# Sequential mutations in a nanobody against a Bacillaceae GyrI-like domain-containing protein

The target was the GyrI-like domain-containing protein from Bacillaceae.

Target sequence: MSYDILTLAAYRAIGLKWEGTFSEIVPNLKNVIQQMEDRADELEHKINSNIQLGLSYHTIENGFVHYAVYEVSEEQEIPDGMMEIKVPERTYV

Starting nanobody, the first template: QVQLVESGGGLVQPGGSLRLSCVASGFTVSDYSMNWFRQAPGKEREFVAGVARKSGTPYYADSVKGRFTVSRDDAKNTVYLQMNSLKPEDTGVYYCKRQRRPGVPALWGQGTQVTVSS

Modelled complex:
Amino acid sequence: MSYDILTLAAYRAIGLKWEGTFSEIVPNLKNVIQQMEDRADELEHKINSNIQLGLSYHTIENGFVHYAVYEVSEEQEIPDGMMEIKVPERTYV
Amino acid sequence: QVQLVESGGGLVQPGGSLRLSCVASGFTVSDYSMNWFRQAPGKEREFVAGVARKSGTPYYADSVKGRFTVSRDDAKNTVYLQMNSLKPEDTGVYYCKRQRRPGVPALWGQGTQVTVSS
Repeated sequence: MSYDILTLAAYRAIGLKWEGTFSEIVPNLKNVIQQMEDRADELEHKINSNIQLGLSYHTIENGFVHYAVYEVSEEQEIPDGMMEIKVPERTYV
Repeated sequence: QVQLVESGGGLVQPGGSLRLSCVASGFTVSDYSMNWFRQAPGKEREFVAGVARKSGTPYYADSVKGRFTVSRDDAKNTVYLQMNSLKPEDTGVYYCKRQRRPGVPALWGQGTQVTVSS
């Protein structure tokens, strides 16, 4: 018997963080996503400039943290108001 | 010949208001994200607020949300920062910045002093 092993490499992404409660989603989350799309060309070395990643984490009571980001291949100067996220390698069995 | 010139700073009492202007020359402000920074004596320059390229969507540092409003007037090629409910910790030199893009370096204004004091 064999198992399929899927390892997703660690990656670097740069973009905008939004955090808030569920009642704050409209219009704030869509505005952050639109802002990141408008500012995408401030980033160098995007892996795929047509794909904005959304990373959501439920670390807030009655809400969440959302990162509107682009994957990048290299470290670079971070545009104003943005941050870098390093997503660790994940292995799936 | 590209340039940013800030104005509107001054001395104001706590709880007061000021409106800063940033007039751009030699480029169109709506082609760039335009940001405000401030620097208090002895501190690093910190981000305050900005307005996104194209859409003009505003964004703010947590310390100023609800008190400051950034806006852009494309006809006047000008960015504004409306500062309300000013506190002594808002004191500093306020700078307008054109956000860099690949191949286009950041551009800074010379700054305007804001002093919040009794």

All structures here were computed, and the binding outcomes were inferred from scores on those predicted interfaces, not measured. Residues are numbered sequentially along each chain.

## Trial 1: p.Ser55Asn

The mutation p.Ser55Asn was in CDR2 of the binder. With it, the predicted association of this binder with the target seemed to hold, and the template was kept. Ser55 had hydrogen-bonded to target Asp38, and Asn55 did the same. Nearby, binder Thr57 gained packing against Asp38, while Asn35 lost its packing on target Asp80. Both side chains are small and polar, which may be why the exchange made little difference.

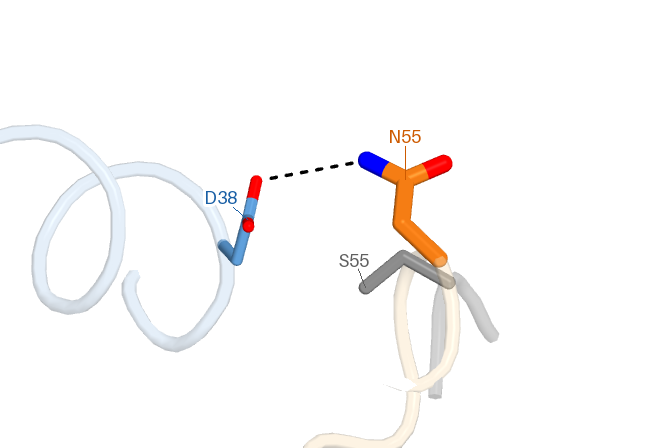
Close-up of p.Ser55Asn near target Asp38, with the old side chain in gray, the new one in orange and the target residue in blue; the old binder is laid onto the new pose. These views use one predicted model apiece and draw its polar contacts as dashes; the text follows the consensus of the predictions, so the two can differ.

## Trial 2: p.Ser33Lys

The mutation p.Ser33Lys was in CDR1. The variant was predicted to bind the target worse, probably, and the template was kept. Ser33 had formed hydrogen bonds to target Arg39 and Glu42. The model could not place Lys33 with confidence, so neither bond could be counted on. The likely cost was the loss of a small hydroxyl side chain that served both target residues; the long, positively charged replacement also came close to a residue of like charge, Arg39.

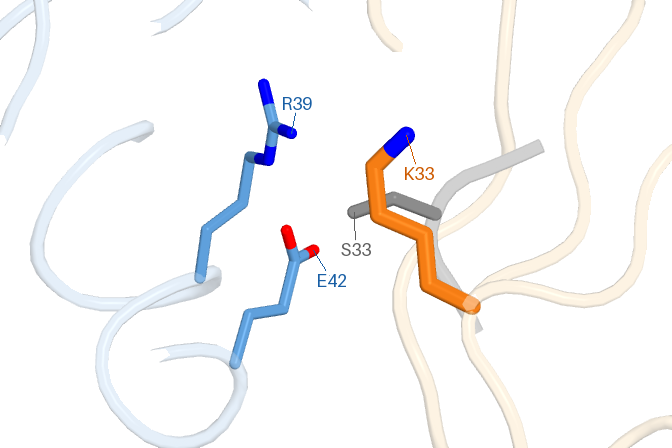
Close-up of p.Ser33Lys with target residues Arg39 and Glu42.

## Trial 3: p.Thr57Ser

The mutation p.Thr57Ser was in CDR2. It seemed to enhance predicted affinity, and the variant became the new template. Thr57 had made only marginal contact with target Asn31. Ser57 hydrogen-bonded to target Gln35 through both its backbone and its side chain. Around it, the backbone of binder Pro58 also gained a hydrogen bond to Gln35, Ala52 packed against Gln35, and Phe47 packed on target Gly81. Serine keeps the hydroxyl of threonine but is smaller, which may have allowed a closer approach here.

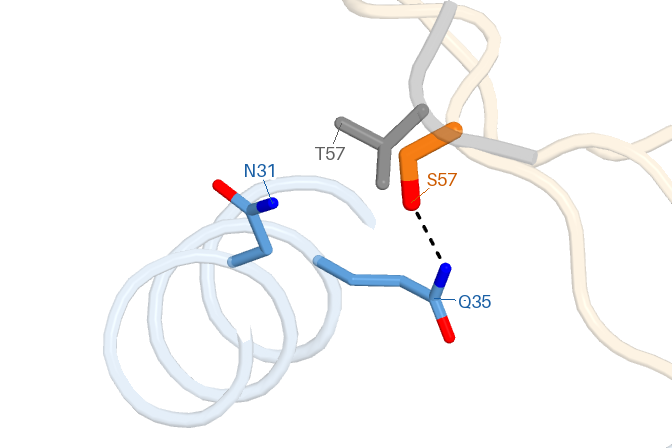
Close-up of p.Thr57Ser with target residues Asn31 and Gln35.

## Trial 4: p.Arg101Leu

The mutation p.Arg101Leu was in CDR3. On the target, the prediction was a probable improvement, and the variant became the new template. Arg101 had formed a salt bridge with target Asp41 and packed on Glu42. Leu101 kept only the packing on Glu42, and binder Gln99 lost its packing on target Asp80. The contacts do not explain the gain, since a charged pair disappeared and nothing visible replaced it. At most, they suggest that this salt bridge was dispensable in the model.

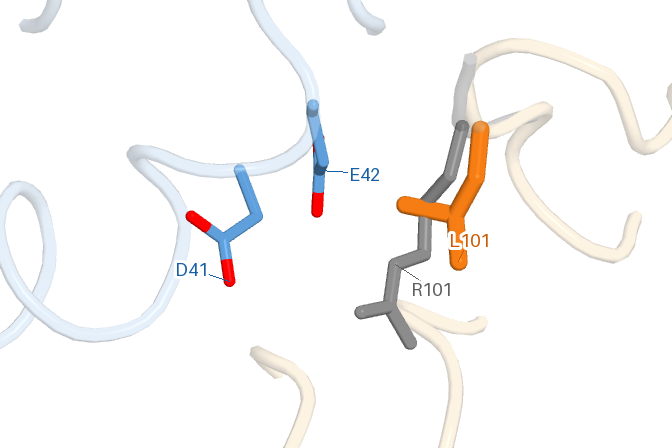
Close-up of p.Arg101Leu with target residues Asp41 and Glu42.

## Trial 5: p.Gln99Asp

The mutation p.Gln99Asp was in CDR3. With it, the predicted association of this binder with the target seemed to deteriorate greatly, and the template was kept. Gln99 had packed on target Glu42 and Pro79, and its side chain had hydrogen-bonded to the backbone of Asp80. Asp99 had no reliable placement, and those contacts were lost. The new side chain was shorter and negatively charged in a neighborhood that already held Glu42 and Asp80, so repulsion probably contributed.

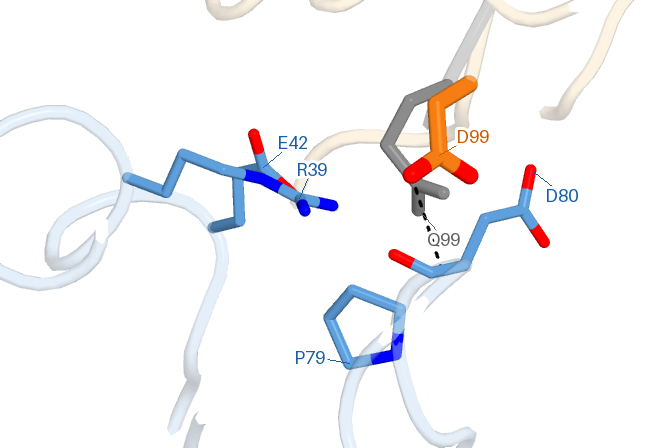
Close-up of p.Gln99Asp with target residues Arg39, Glu42, Pro79 and Asp80.

## Trial 6: p.Pro102Phe

The mutation p.Pro102Phe was in CDR3. The variant was predicted to bind the target far worse, probably, and the template was kept. Pro102 had packed on target Glu42 and Glu44; Phe102 retained only Glu44. Binder Leu101 gained packing on target Asp41, whereas Arg100 lost its packing on Glu77. A large aromatic ring offers little to acidic side chains and may have been too bulky for the space that proline filled.

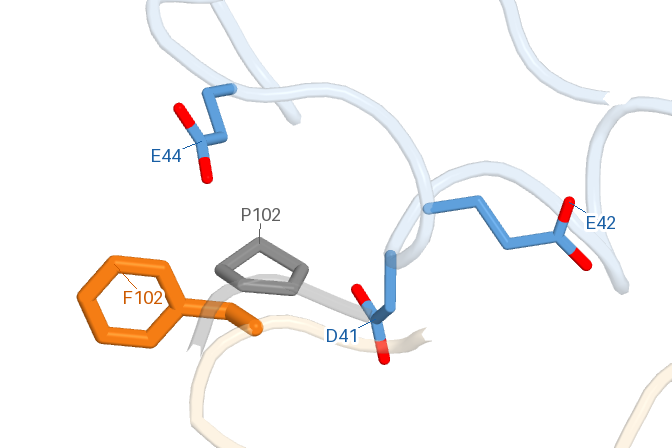
Close-up of p.Pro102Phe with target residues Asp41, Glu42 and Glu44.

## Trial 7: p.Gln99Ser

The mutation p.Gln99Ser returned to the CDR3 position of Trial 5, this time without adding charge. It seemed to diminish predicted affinity, and the template was kept. The packing of Gln99 on target Glu42 and Pro79 and its hydrogen bond to the backbone of Asp80 gave way to faint contact with Glu42 and Asp80. Binder Pro102 also lost its packing on Glu42. Serine is polar but short, and probably could not reach what glutamine had reached.

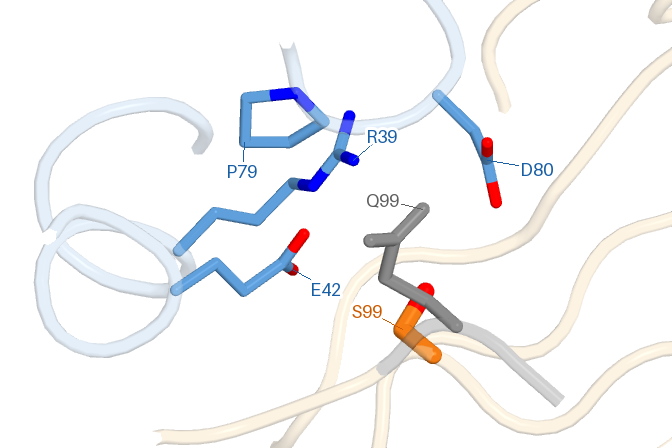
Close-up of p.Gln99Ser with target residues Arg39, Glu42, Pro79 and Asp80.

## Trial 8: p.Pro102Tyr

The mutation p.Pro102Tyr placed another aromatic residue at this CDR3 position. On the target, the prediction was a probable and large impairment, and the template was kept. As with phenylalanine, packing on target Glu44 survived and packing on Glu42 did not, and binder Arg100 lost its packing on Glu77. Tyrosine brings a hydroxyl that phenylalanine lacks, but no new hydrogen bond appeared. Size again seems the likelier problem.

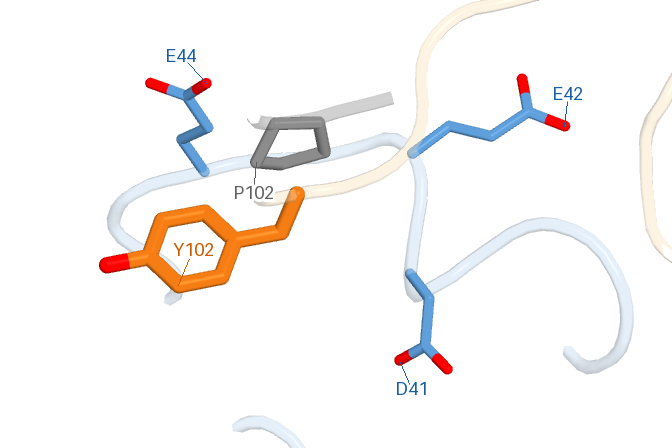
Close-up of p.Pro102Tyr with target residues Asp41, Glu42 and Glu44.

## Trial 9: p.Pro102Asn

The mutation p.Pro102Asn put a small polar side chain at the same CDR3 position. With it, the predicted association of this binder with the target seemed to deteriorate, and the template was kept. The packing of Pro102 on target Glu42 and Glu44 vanished, leaving Asn102 with a slight touch on Asp41. Binder Leu101 gained packing on Asp41, but Arg53 in CDR2 lost its salt bridge with that residue. Losing this charged pair, together with the proline contacts, plausibly accounts for the decline.

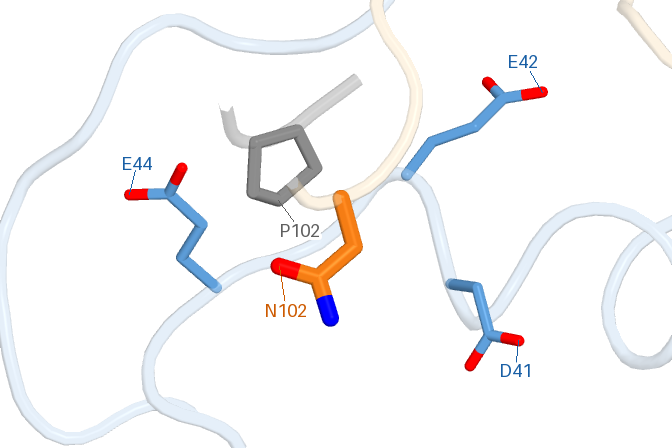
Close-up of p.Pro102Asn with target residues Asp41, Glu42 and Glu44.

## Trial 10: p.Ser33Ala

The mutation p.Ser33Ala removed the hydroxyl at the CDR1 position of Trial 2. The variant was predicted to bind the target far worse, probably, and the template was kept. Ser33 had hydrogen-bonded to target Arg39 and Glu42. Alanine has no side-chain group able to do so, and its position in the model was uncertain. Because the size of the side chain hardly changed, the missing hydrogen bonds are the most plausible reason.

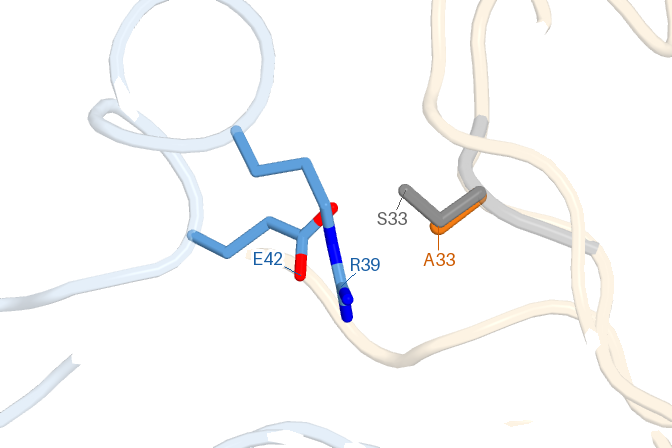
Close-up of p.Ser33Ala with target residues Arg39 and Glu42, the variant laid onto the earlier design's pose.

## Trial 11: p.Asn35Asp

The mutation p.Asn35Asp was in CDR1. It seemed to diminish predicted affinity greatly, and the template was kept. Asn35 had both hydrogen-bonded to and packed on target Asp80. Asp35 still packed there, but now set one negative charge beside another. Binder Gln99 exchanged its hydrogen bond to the backbone of Asp80 for one to the side chain, and Arg100 lost its packing on Glu77. Repulsion between the two aspartates is the likely cause.

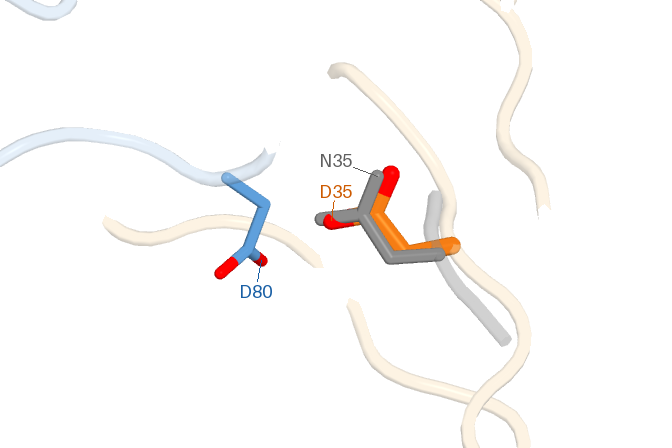
Close-up of p.Asn35Asp with target residue Asp80.

## Trial 12: p.Lys97Tyr

The mutation p.Lys97Tyr was in CDR3. On the target, the prediction was a probable and large impairment, and the template was kept. Lys97 had packed on target Asp80 and formed a salt bridge with it. Tyr97 could not be placed with confidence, and both contacts were gone. An uncharged aromatic side chain cannot replace a positive charge opposite an aspartate, which probably explains much of the loss.

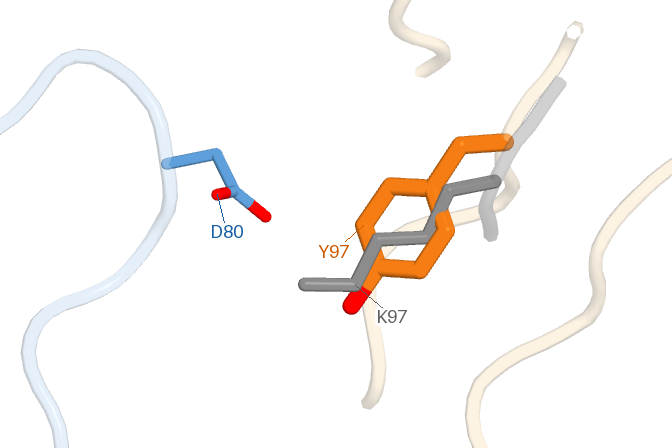
Close-up of p.Lys97Tyr with target residue Asp80.

## Trial 13: p.Asn35Ile

The mutation p.Asn35Ile introduced a hydrophobic residue at the CDR1 position of Trial 11. With it, the predicted association of this binder with the target seemed to deteriorate greatly, and the template was kept. Asn35 had contributed a hydrogen bond and packing, both to target Asp80. Ile35 had no dependable pose and replaced neither. Its side chain cannot hydrogen-bond, a probable handicap beside a charged residue.

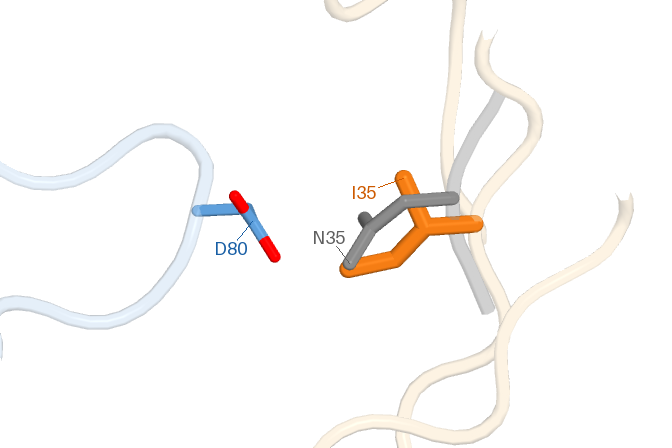
Close-up of p.Asn35Ile with target residue Asp80.

## Trial 14: p.Ser55Arg

The mutation p.Ser55Arg placed a long, positively charged side chain at the CDR2 position of Trial 1. The variant was predicted to bind the target better, probably, and it became the new template. Ser55 had made a single hydrogen bond to target Asp38. Arg55 formed salt bridges with both Glu37 and Asp38, packed on Gln34 and Asp38, and hydrogen-bonded to Asp38 through its backbone. Its charge and reach suit this acidic stretch, which probably underlies the gain.

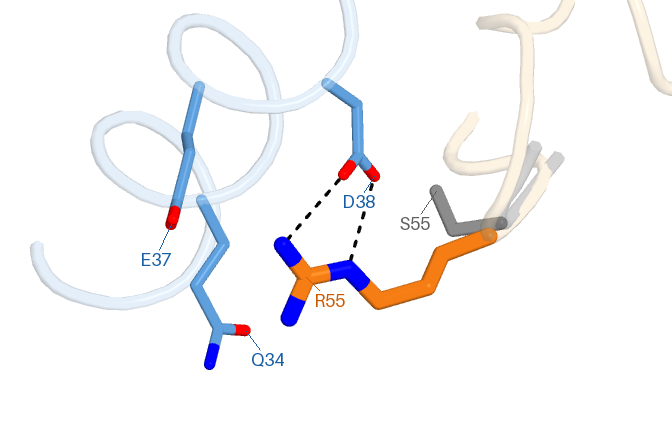
Close-up of p.Ser55Arg with target residues Gln34, Glu37 and Asp38.

## Trial 15: p.Ser33Thr

The mutation p.Ser33Thr, in CDR1, kept the hydroxyl and added a methyl group. It seemed to diminish predicted affinity, and the template was kept. Thr33 preserved the hydrogen bonds to target Arg39 and Glu42 and even packed on Arg39. Elsewhere, however, the backbones of binder Ser57 and Pro58 lost their hydrogen bonds to target Gln35, and Phe47 lost its packing on Asp80. The added bulk may have shifted the binder slightly, at the expense of these neighbors.

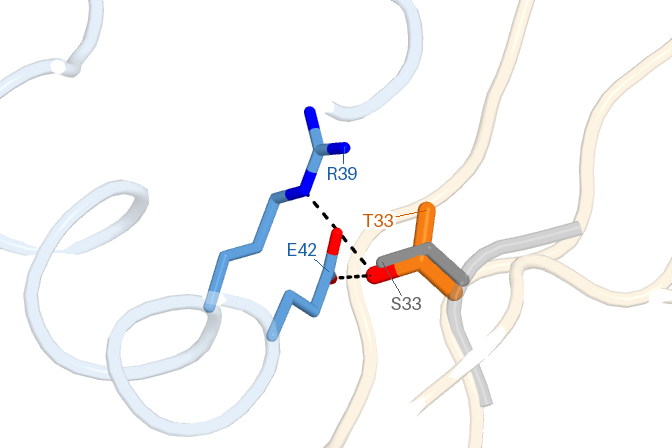
Close-up of p.Ser33Thr with target residues Arg39 and Glu42.

## Trial 16: p.Ser33Asp

The mutation p.Ser33Asp brought a negative charge to the same CDR1 position. On the target, the prediction was a probable and large impairment, and the template was kept. The hydrogen bonds from Ser33 to target Arg39 and Glu42 were lost, and Asp33 had no trustworthy placement. Arg39 might have offered a partner of opposite charge, but no such pairing emerged. Repulsion from Glu42 probably worked against it.

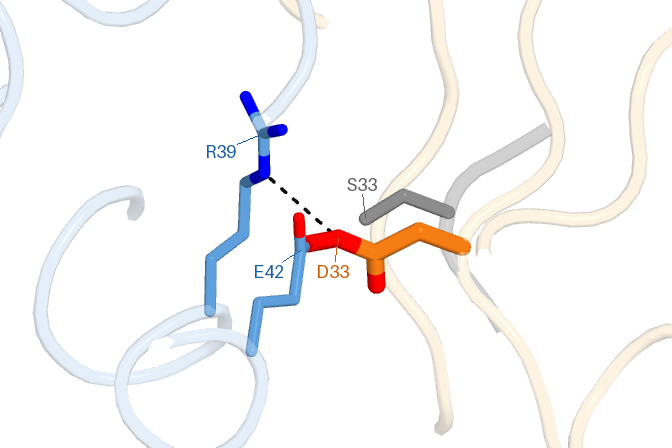
Close-up of p.Ser33Asp with target residues Arg39 and Glu42.

## Trial 17: p.Asn35Leu

The mutation p.Asn35Leu was again in CDR1. With it, the predicted association of this binder with the target seemed to deteriorate greatly, and the template was kept. Leu35 still packed on target Asp80 but lost the hydrogen bond that Asn35 had made. Binder Gln99 gained a hydrogen bond to and packing on Asp80, and Tyr59 gained a hydrogen bond to Arg39. Against that, Phe47 lost its packing on Asp80, and Arg53 lost its contacts with Asp38. The nonpolar side chain was probably a poor match for Asp80.

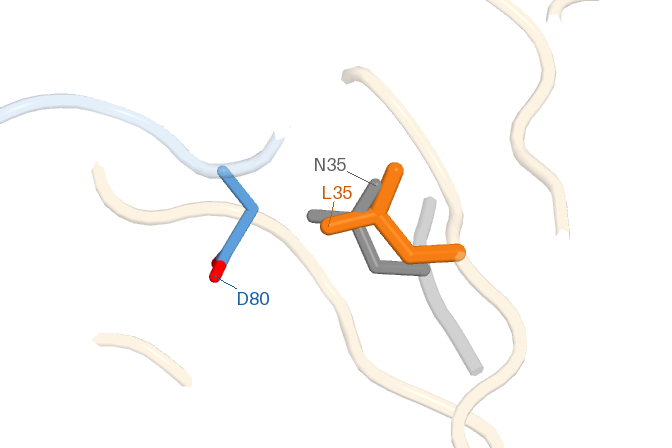
Close-up of p.Asn35Leu with target residue Asp80.

## Final design

The best design was the template from Trial 14, which carried p.Ser55Arg/p.Thr57Ser/p.Arg101Leu relative to the start. It was predicted to bind far better than the starting nanobody, and its modelled interface was confident.

Final sequence: QVQLVESGGGLVQPGGSLRLSCVASGFTVSDYSMNWFRQAPGKEREFVAGVARKRGSPYYADSVKGRFTVSRDDAKNTVYLQMNSLKPEDTGVYYCKRQRLPGVPALWGQGTQVTVSS

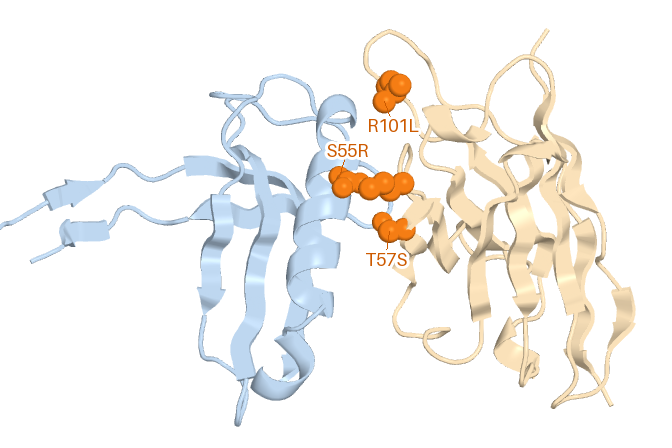
The whole final complex, with the target in pale blue, the binder in pale orange and the side chains that differ from the start as orange spheres.

## What this target wants from a binder

The target presented a largely acidic surface, with Glu37, Asp38, Asp41, Glu42, Glu44, Glu77 and Asp80 all in contact with the final binder. The predictions favor positive charge at selected points: arginine at position 55, facing Glu37 and Asp38, and lysine at position 97, facing Asp80. Arg53 and Arg100 also formed salt bridges, with Asp41 and with Glu44 and Glu77 respectively, but neither was varied, so their importance is only inferred. Positive charge was not favored everywhere. Leucine was preferred to arginine at position 101, for reasons the contacts leave unclear, and lysine was disfavored at position 33.

Several positions appear to need small or polar side chains of a particular shape. Serine was favored at position 33, where hydrogen bonds to Arg39 and Glu42 seemed necessary but not sufficient: threonine kept them and still fared worse. Asparagine was favored at position 35, next to Asp80, over both a negative charge and nonpolar side chains. At position 57, serine was preferred to threonine and came with hydrogen bonds to Gln35. Glutamine was favored at position 99, where it combined reach with a hydrogen bond to the backbone of Asp80. Proline was favored at position 102, where every replacement lost packing on Glu42.

The clearest things to avoid, according to these predictions, are added negative charge at positions 33, 35 and 99, aromatic residues at positions 97 and 102, and hydrophobic residues at position 35. All of this remains a computed picture, and whether any of these nanobodies binds the target is unknown.